# Editing a minibinder against the regulator YhcF

How can a small helical protein grip a surface where nonpolar side chains lie among acidic and basic ones? It has to cover the greasy patches without stranding a charge away from water. That is the problem at this site on YhcF, a GntR-family DNA-binding transcriptional regulator from Micrococcaceae.

Target sequence: MKSPIPSWLSTSSLQEYAGPPVVQITSAVVDAINRADAASGDRLPPVRKLAEHLGVAVNTVAKAYKRLEDWELVEGRGRGGTVVSTDAFRLRDDVRRMAASLVRAANRAGIRVEELHSMVDAAHERQRDVASSTANGLESNTRSPKMRE

Starting minibinder, 65 residues: MSKKELRKLLEKRAKVIGKDLDEIERYYQKKAVETGSDEDLDAFLGMKILNHDVKSMLQDIIDDV

The predicted pose of the binder on its target:
Amino acid sequence: MKSPIPSWLSTSSLQEYAGPPVVQITSAVVDAINRADAASGDRLPPVRKLAEHLGVAVNTVAKAYKRLEDWELVEGRGRGGTVVSTDAFRLRDDVRRMAASLVRAANRAGIRVEELHSMVDAAHERQRDVASSTANGLESNTRSPKMRE
Amino acid sequence: MSKKELRKLLEKRAKVIGKDLDEIERYYQKKAVETGSDEDLDAFLGMKILNHDVKSMLQDIIDDV
């Protein structure tokens, strides 16, 4: 088993960002979330491990993680470390947008809602199998829940 | 105006807006780097998030045409 350091937090990846490590780390995590390279529930490296990998002070990494947590992009889980938030607005909005696109495609293909549900269930089952050892957007663009006409 | 013409107009506007958002984000990034302050880092991260959110909203509008 390999390094716990994801590629987007490698020294070479962080060199793509200007500024001190705190800016580099926070930028890299936000970009990874936006690109879906980091999925909800994905674990960030332990603070000390990332600090050692990057050759920076532990407090520098801790500060970066704290800022990400303050923005609700990640959350602490005590012994479980720090993970990408399941309720981050961006991730939820991306899912909402993808669902709307799926519905439009299904309508064009003449797929009934019951069949669409089955497709989603099957996809979910496949995802669980892939993730067996473990387990859109973007917005405050949420409009009022009122009907639009 | 046709739907195709409307989509093309919106794509053009979204591109201009996106470039402006990138420039604004870059300004705040530079400031966070220069000062190293918590306040400037927060402003930068907020702008980075806003940039992504606005672009996503514009893409949703384009997609719905």
């Amino acid at each position: 088993m390999k390094s716990p350091i994801p590629s987007w937090l490698s020294t070479s990846s962080l060199q793509e960002y200007a500024g001190p490590p705190v800016v580099q780390i926070t930028s890299a995590v936000v970009d990874a979330i936006n690109r879906a390279d980091a999925a909800s529930g994905d674990r960030l490296p332990p603070v000390r491990k990332l600090a050692e990998h990057l050759g920076v002070a532990v407090n520098t990494v801790a500060k970066a993680y704290k800022r990400l947590e303050d923005w609700e992009l990640v959350e602490g889980r005590g012994r479980g470390g720090t993970v990408v938030s399941t309720d981050a607005f961006r991730l939820r909005d991306d899912v909402r947008r993808m669902a709307a696109s799926l519905v439009r495609a299904a309508n064009r293909a003449g797929i009934r809602v019951e069949e669409l549900h089955s497709m989603v269930d099957a996809a979910h089952e496949r995802q669980r199998d892939v993730a067996s050892s473990t387990a859109n957007g973007l917005e405050s663009n949420t409009r009022s829940p009122k009907m639009r006409e | 105006m046709s739907k195709k013409e409307l989509r093309k107009l919106l794509e053009k506007r979204a591109k201009v807006i996106g470039k402006d958002l990138d420039e604004i984000e870059r300004y705040y990034q530079k400031k966070a780097v220069e000062t190293g302050s918590d306040e400037d880092l927060d402003a930068f991260l907020g702008m980075k998030i806003l940039n992504h959110d606005v672009k996503s909203m514009l893409q949703d509008i384009i997609d719905d045409v």

Every structure here is computed, and every change in binding reflects a model's assessment of the interface rather than a measurement. Each candidate is compared with the parent, the best design up to that point.

## Isoleucine in place of Leu45

Q: Does the branching of this side chain on the binder's second helix matter?

A: Isoleucine ranks higher and is carried forward. It keeps leucine's contacts with target Thr26 and Trp71 and adds target Arg67 as the binder shifts. Branching nearer the backbone may suit this surface better.

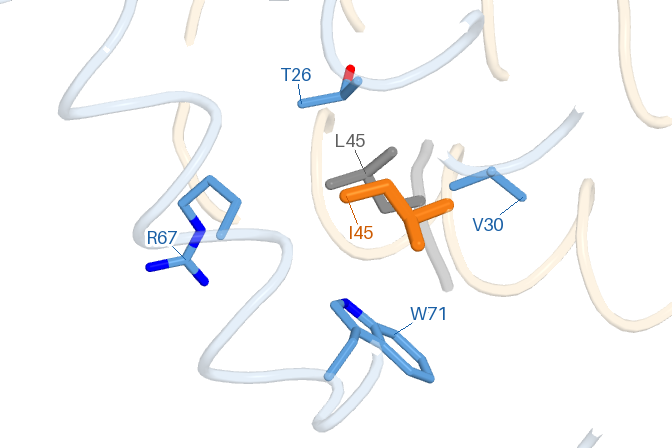
Isoleucine (orange) in place of Leu45 (gray), with target Thr26, Val30, Arg67 and Trp71 in blue. Throughout, dashed lines are the polar contacts of just the one model drawn; the discussion ignores those that don't recur across predictions.

## Tryptophan in place of Asp42, glutamine in place of Met57

Q: What happens when the second helix trades an acid for a ring and methionine for an amide?

A: The pair is predicted to be severely damaging and is dropped. The parent's Asp42 forms a salt bridge with target Arg67 and a hydrogen bond to target Trp71, while its Met57 rests against target Arg97. The candidate cannot be placed reliably. Losing the aspartate's bonds is a plausible cause, but neither edit is tested alone.

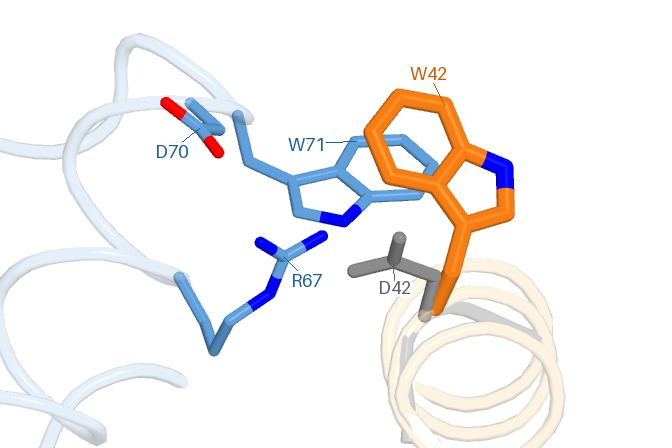
Tryptophan in place of Asp42, overlaid on the parent's pose near target Arg67, Asp70 and Trp71.

## Glycine in place of Asp60

Q: What does removing a side chain late in the second helix do?

A: Glycine is predicted to be tolerated, with no real gain, so the parent stays. The salt bridge to target Arg97 disappears and nothing lasting replaces it, suggesting that this ion pair contributes little.

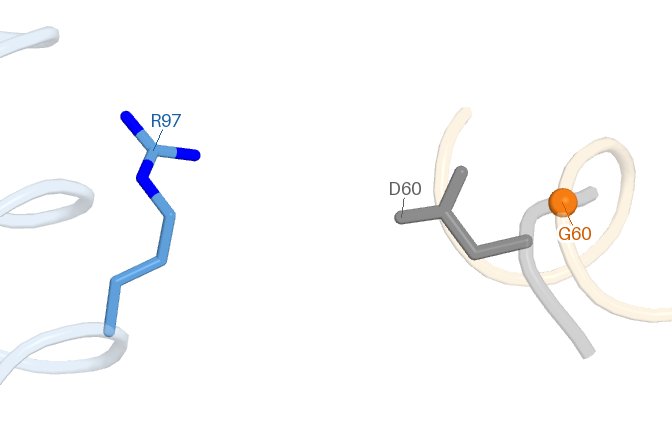
Glycine in place of Asp60, beside target Arg97.

## Arginine in place of Lys48

Q: Can one positive side chain stand in for another midway along the second helix?

A: Arginine ranks far lower and is discarded. Lysine lies along target Ser27 and Val30 and pairs with target Asp31, whereas the candidate has no dependable binding position. Since the charge is unchanged, the broader tip may be the difficulty.

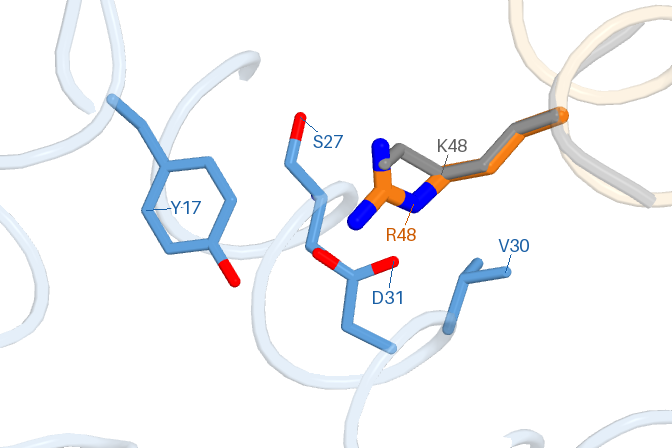
Arginine in place of Lys48, overlaid on the parent's pose near target Ser27, Val30 and Asp31.

## Glutamate in place of Ile45

Q: How does an acid fare next to target Arg67?

A: Glutamate is predicted to destabilize the complex greatly, so isoleucine stays. The parent's packing against target Thr26, Arg67 and Trp71 gives way to an uncertain arrangement. Burying a carboxylate here probably costs more than the nearby arginine can repay.

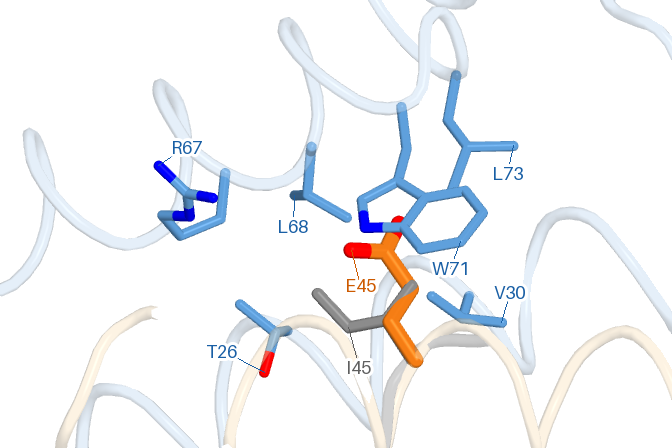
Glutamate in place of Ile45, overlaid on the parent's pose among target Thr26, Val30, Arg67 and Trp71.

## Leucine in place of Phe44

Q: What follows when a ring on the second helix becomes a smaller nonpolar group?

A: Leucine gives a better predicted binder, which becomes the parent. It only grazes target Val23 and Ser27, where the ring sat snugly. As the binder shifts, its Gln29 hydrogen-bonds to the backbone of target Ala18 and its Ile45 reaches target Val30. Binder Val33 leaves target Val23, however, and binder Glu25 nears the like-charged target Asp31. The benefit may come from the overall reseating.

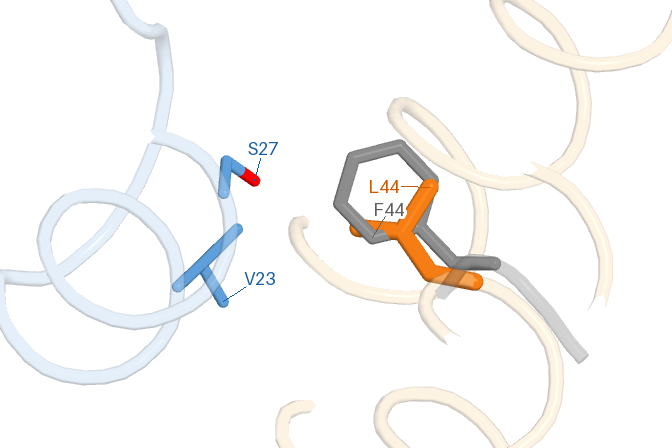
Leucine in place of Phe44, with target Val23 and Ser27.

## Leucine in place of Ile49

Q: What does swapping isomers do one turn beyond binder Ile45?

A: Leucine is predicted to be advantageous and is kept. Both side chains lie against target Trp71 and Leu73, so the contacts do not explain the gain.

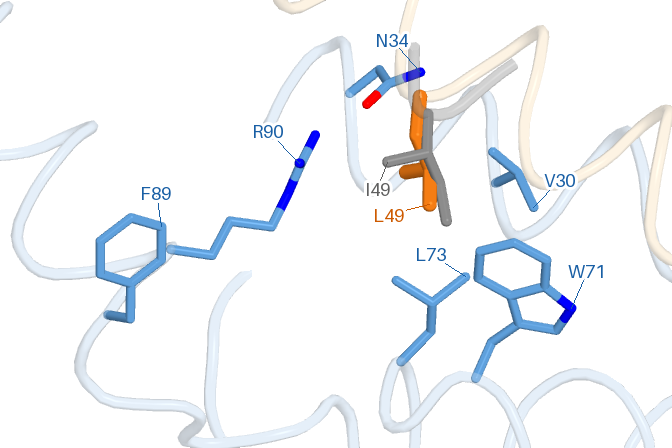
Leucine in place of Ile49, near target Val30, Trp71 and Leu73.

## Glutamine in place of Asp64

Q: Does the charge beside the binder's C-terminus count?

A: With glutamine the ranking is about level, and the parent stands. Aspartate only brushes target Arg104, and glutamine finds no regular partner in the shifted complex. There seems to be little to lose here.

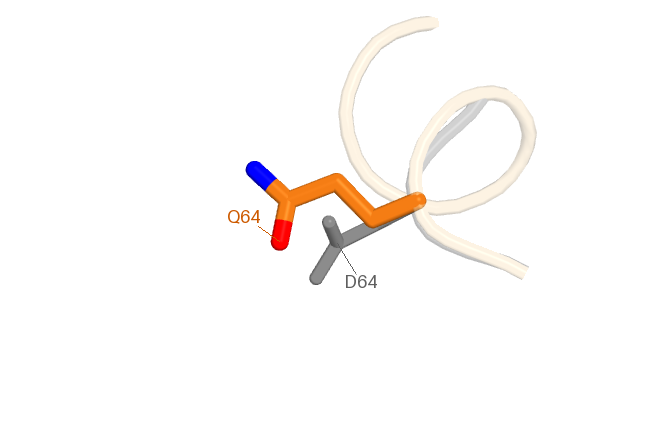
Glutamine in place of Asp64, with the parent overlaid on the new pose and no target residue close enough to draw.

## Tyrosine in place of Glu25

Q: What comes of replacing the first-helix acid that sits near target Asp31?

A: The tyrosine candidate is predicted to bind more weakly and is set aside. The like-charge pairing goes, but tyrosine makes no lasting contact. The binder moves, bringing its Gly36 and Leu41 to target Lys63 while losing hydrogen bonds to target Ala18 and Asn34 and a contact with target Thr26. Those losses may outweigh any relief from repulsion.

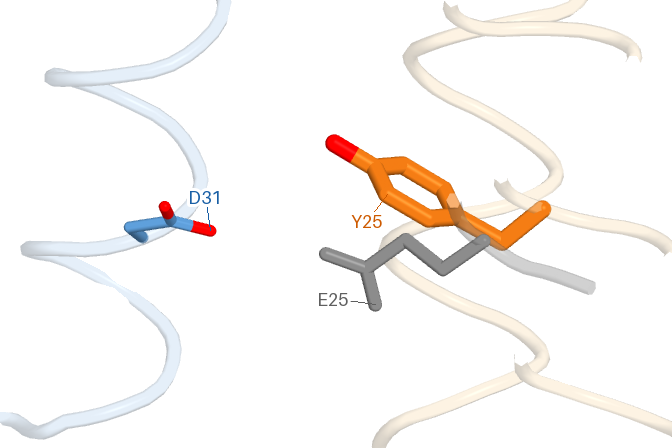
Tyrosine in place of Glu25, beside target Asp31.

## Tyrosine in place of Lys48

Q: Can an aromatic side chain take over from this lysine?

A: Tyrosine makes a far poorer predicted binder and is rejected. The parent's lysine lies across target Ser27 and Val30, forms a salt bridge with target Asp31 and shares a backbone hydrogen bond with target Asn34. The candidate settles into no trustworthy pose. Together with the arginine result, this suggests that both charge and slenderness matter.

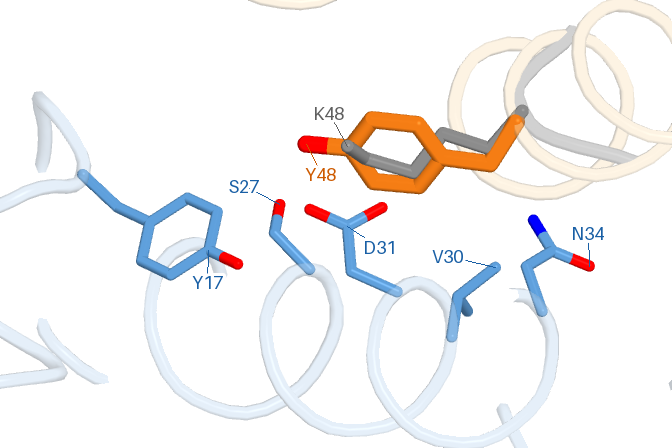
Tyrosine in place of Lys48, overlaid on the parent's pose near target Ser27, Val30, Asp31 and Asn34.

## Tyrosine in place of Gln29, alanine in place of Val33

Q: What if one first-helix side chain grows while its neighbour shrinks?

A: Together the edits are predicted to stabilize the complex, and both are carried forward. Tyrosine keeps glutamine's hydrogen bond to the backbone of target Ala18, gives up one to target Ser27, and nestles against target Tyr17, Ala18 and Val23. Alanine merely skims target Gly19 and Pro20, where valine rested. In the shifted pose, binder Ala32 meets target Val23 and binder Leu41 leaves target Thr26. The small residue may let the ring settle, but their contributions cannot be separated.

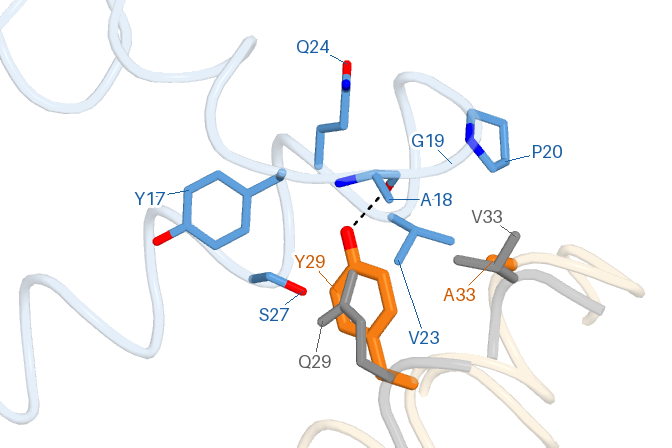
Tyrosine in place of Gln29 and alanine in place of Val33, with target Tyr17, Ala18, Gly19, Pro20 and Val23.

## Lysine in place of Leu49

Q: How is a positive charge received beside target Trp71 and Leu73?

A: Lysine ranks lower, so leucine remains. It trades packing against both residues for a hydrogen bond to the backbone of target Ala88. The shifted binder gains some contacts elsewhere, but its Asp42 loses target Trp71 and its Ile45 loses target Val30. This patch appears to prefer a nonpolar partner.

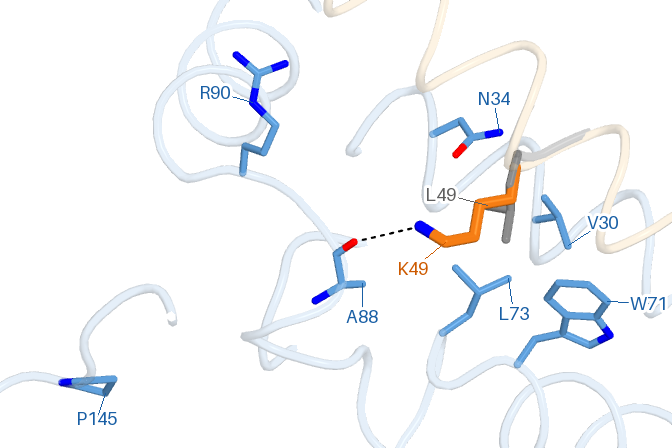
Lysine in place of Leu49, with target Trp71, Leu73 and Ala88.

## Phenylalanine in place of Tyr29

Q: Does this ring need its hydroxyl?

A: Phenylalanine ranks about the same, and the parent keeps tyrosine. The pose shifts and the hydrogen bond to target Ala18 goes, yet the ring still meets target Tyr17, Ala18 and Val23. Packing therefore seems more important than that bond.

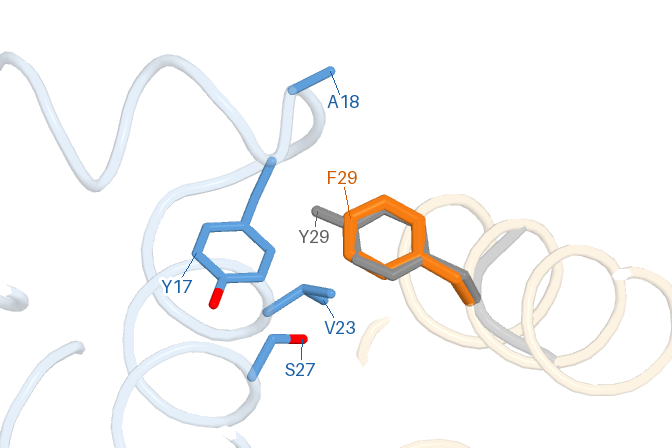
Phenylalanine in place of Tyr29, with the parent overlaid on the new pose near target Tyr17, Ala18 and Val23.

## Alanine in place of Ile45, tyrosine in place of Asp53

Q: What does redistributing bulk along the second helix do?

A: This candidate is predicted to bind far more weakly and is dropped. Isoleucine touches target Thr26, Val30, Arg67 and Trp71, while the aspartate has no consistent partner. After the edits, no convincing pose emerges. A gap left by alanine is a likely cause, though tyrosine may contribute.

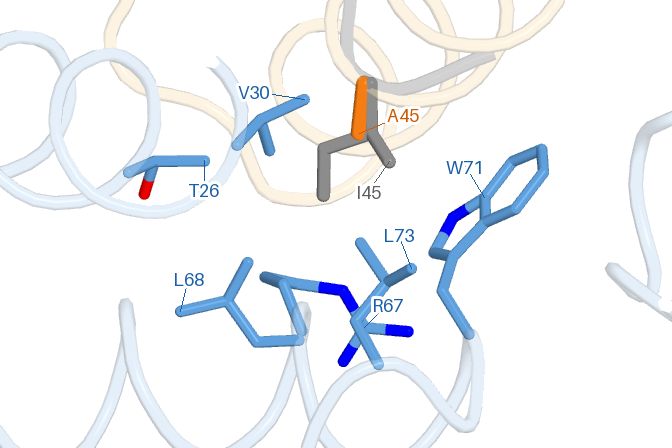
Alanine in place of Ile45, overlaid on the parent's pose among target Thr26, Val30, Arg67 and Trp71.

## Threonine in place of Ile45, phenylalanine in place of Leu49

Q: How do a small polar group and a ring fare on adjacent turns?

A: The combination is predicted to be damaging and is not kept. Threonine holds target Val30 and Trp71 but loses target Thr26 and Arg67. As the pose shifts, phenylalanine keeps target Leu73 and exchanges target Trp71 for target Val30, Asn34 and Arg90. Binder Ala32 also leaves target Val23. Either edit could be responsible.

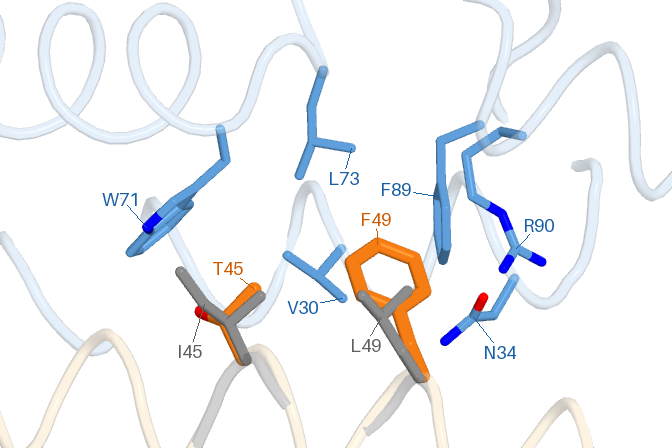
Threonine in place of Ile45 and phenylalanine in place of Leu49, with the parent overlaid on the new pose near target Val30, Trp71, Leu73 and Arg90.

## Leucine in place of Ala33

Q: What does a larger side chain do opposite the target's loop?

A: Leucine yields a poorer predicted binder, so alanine stays. It presses against target Ala18, Gly19 and Val23, in a region alanine only skims. Binder Ser56 gains target Arg97, but binder Ala32 loses target Val23. The bulk may hinder the first helix's close approach.

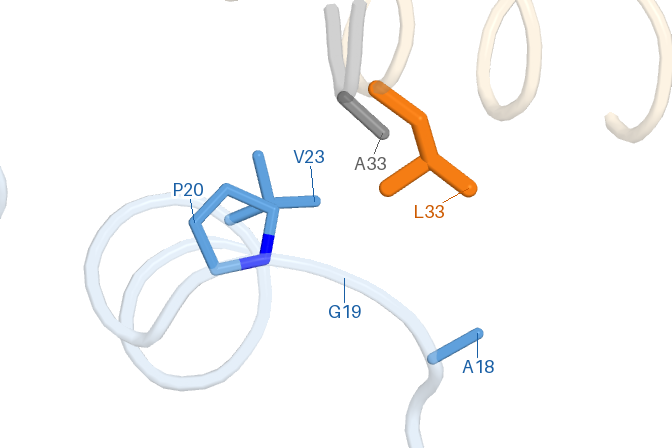
Leucine in place of Ala33, with target Ala18, Gly19, Pro20 and Val23.

## Arginine in place of Lys48, on the current parent

Q: Does this edit behave differently now that its surroundings have changed?

A: Arginine again ranks lower, though less drastically, and lysine is retained. It preserves the contacts with target Ser27 and Val30 and the salt bridge to target Asp31. The backbone hydrogen bond with target Asn34 is lost, as is the contact between binder Ala32 and target Val23. Charge alone appears insufficient.

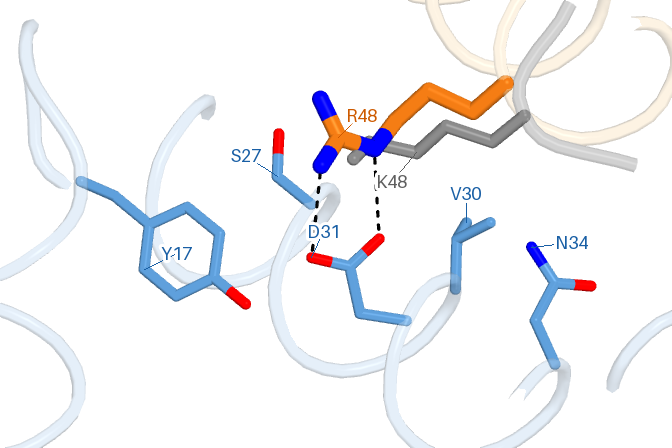
Arginine in place of Lys48, with target Ser27, Val30, Asp31 and Asn34.

## Asparagine in place of Asp38

Q: What happens when an acid early in the second helix turns neutral?

A: Asparagine is predicted to be tolerated without benefit, leaving the parent unchanged. It loses the salt bridge to target Lys63 but still leans on target Arg67, so that ion pair looks dispensable.

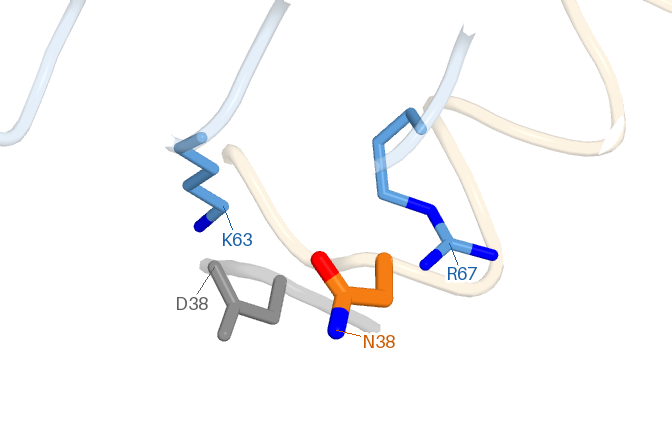
Asparagine in place of Asp38, with target Lys63 and Arg67.

## The resulting design

The best design overall ranks far higher than the start. It carries tyrosine in place of Gln29, alanine in place of Val33, leucine in place of Phe44, isoleucine in place of Leu45 and leucine in place of Ile49.

Final sequence: MSKKELRKLLEKRAKVIGKDLDEIERYYYKKAAETGSDEDLDALIGMKLLNHDVKSMLQDIIDDV

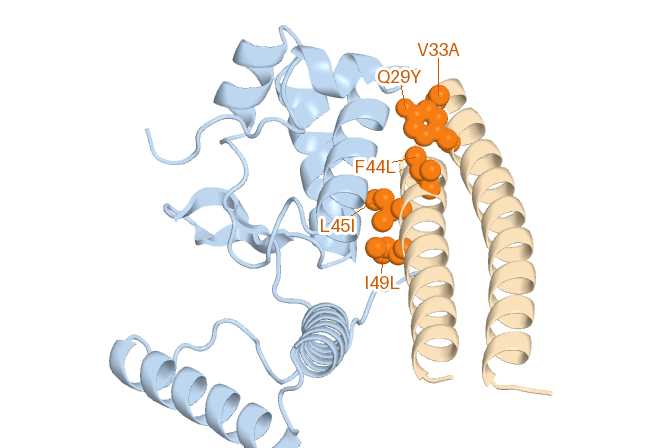
The whole final complex, with the target pale blue, the binder pale orange and the side chains that differ from the start as orange spheres.

## What this target wants from a binder

The predictions favor a nonpolar centre on the second helix, with binder Ile45 and Leu49 covering target Thr26, Val30, Trp71 and Leu73. Beside it, they favor lysine at binder position 48, paired with target Asp31. Binder Asp42, bonded to target Arg67 and Trp71, is probably worth preserving, although it is never edited alone.

On the first helix, they favor an aromatic ring at position 29, against target Tyr17, Ala18 and Val23, together with a small residue at 33. At binder position 44, leucine is preferred to phenylalanine despite its lighter contact.

The predictions argue against glutamate at binder position 45, lysine at 49, arginine or tyrosine at 48, leucine at 33 and tyrosine at 25. The outlying acids at binder positions 38, 60 and 64 can each be replaced with little predicted effect, suggesting that fit at the centre matters more than ion pairs at the edge.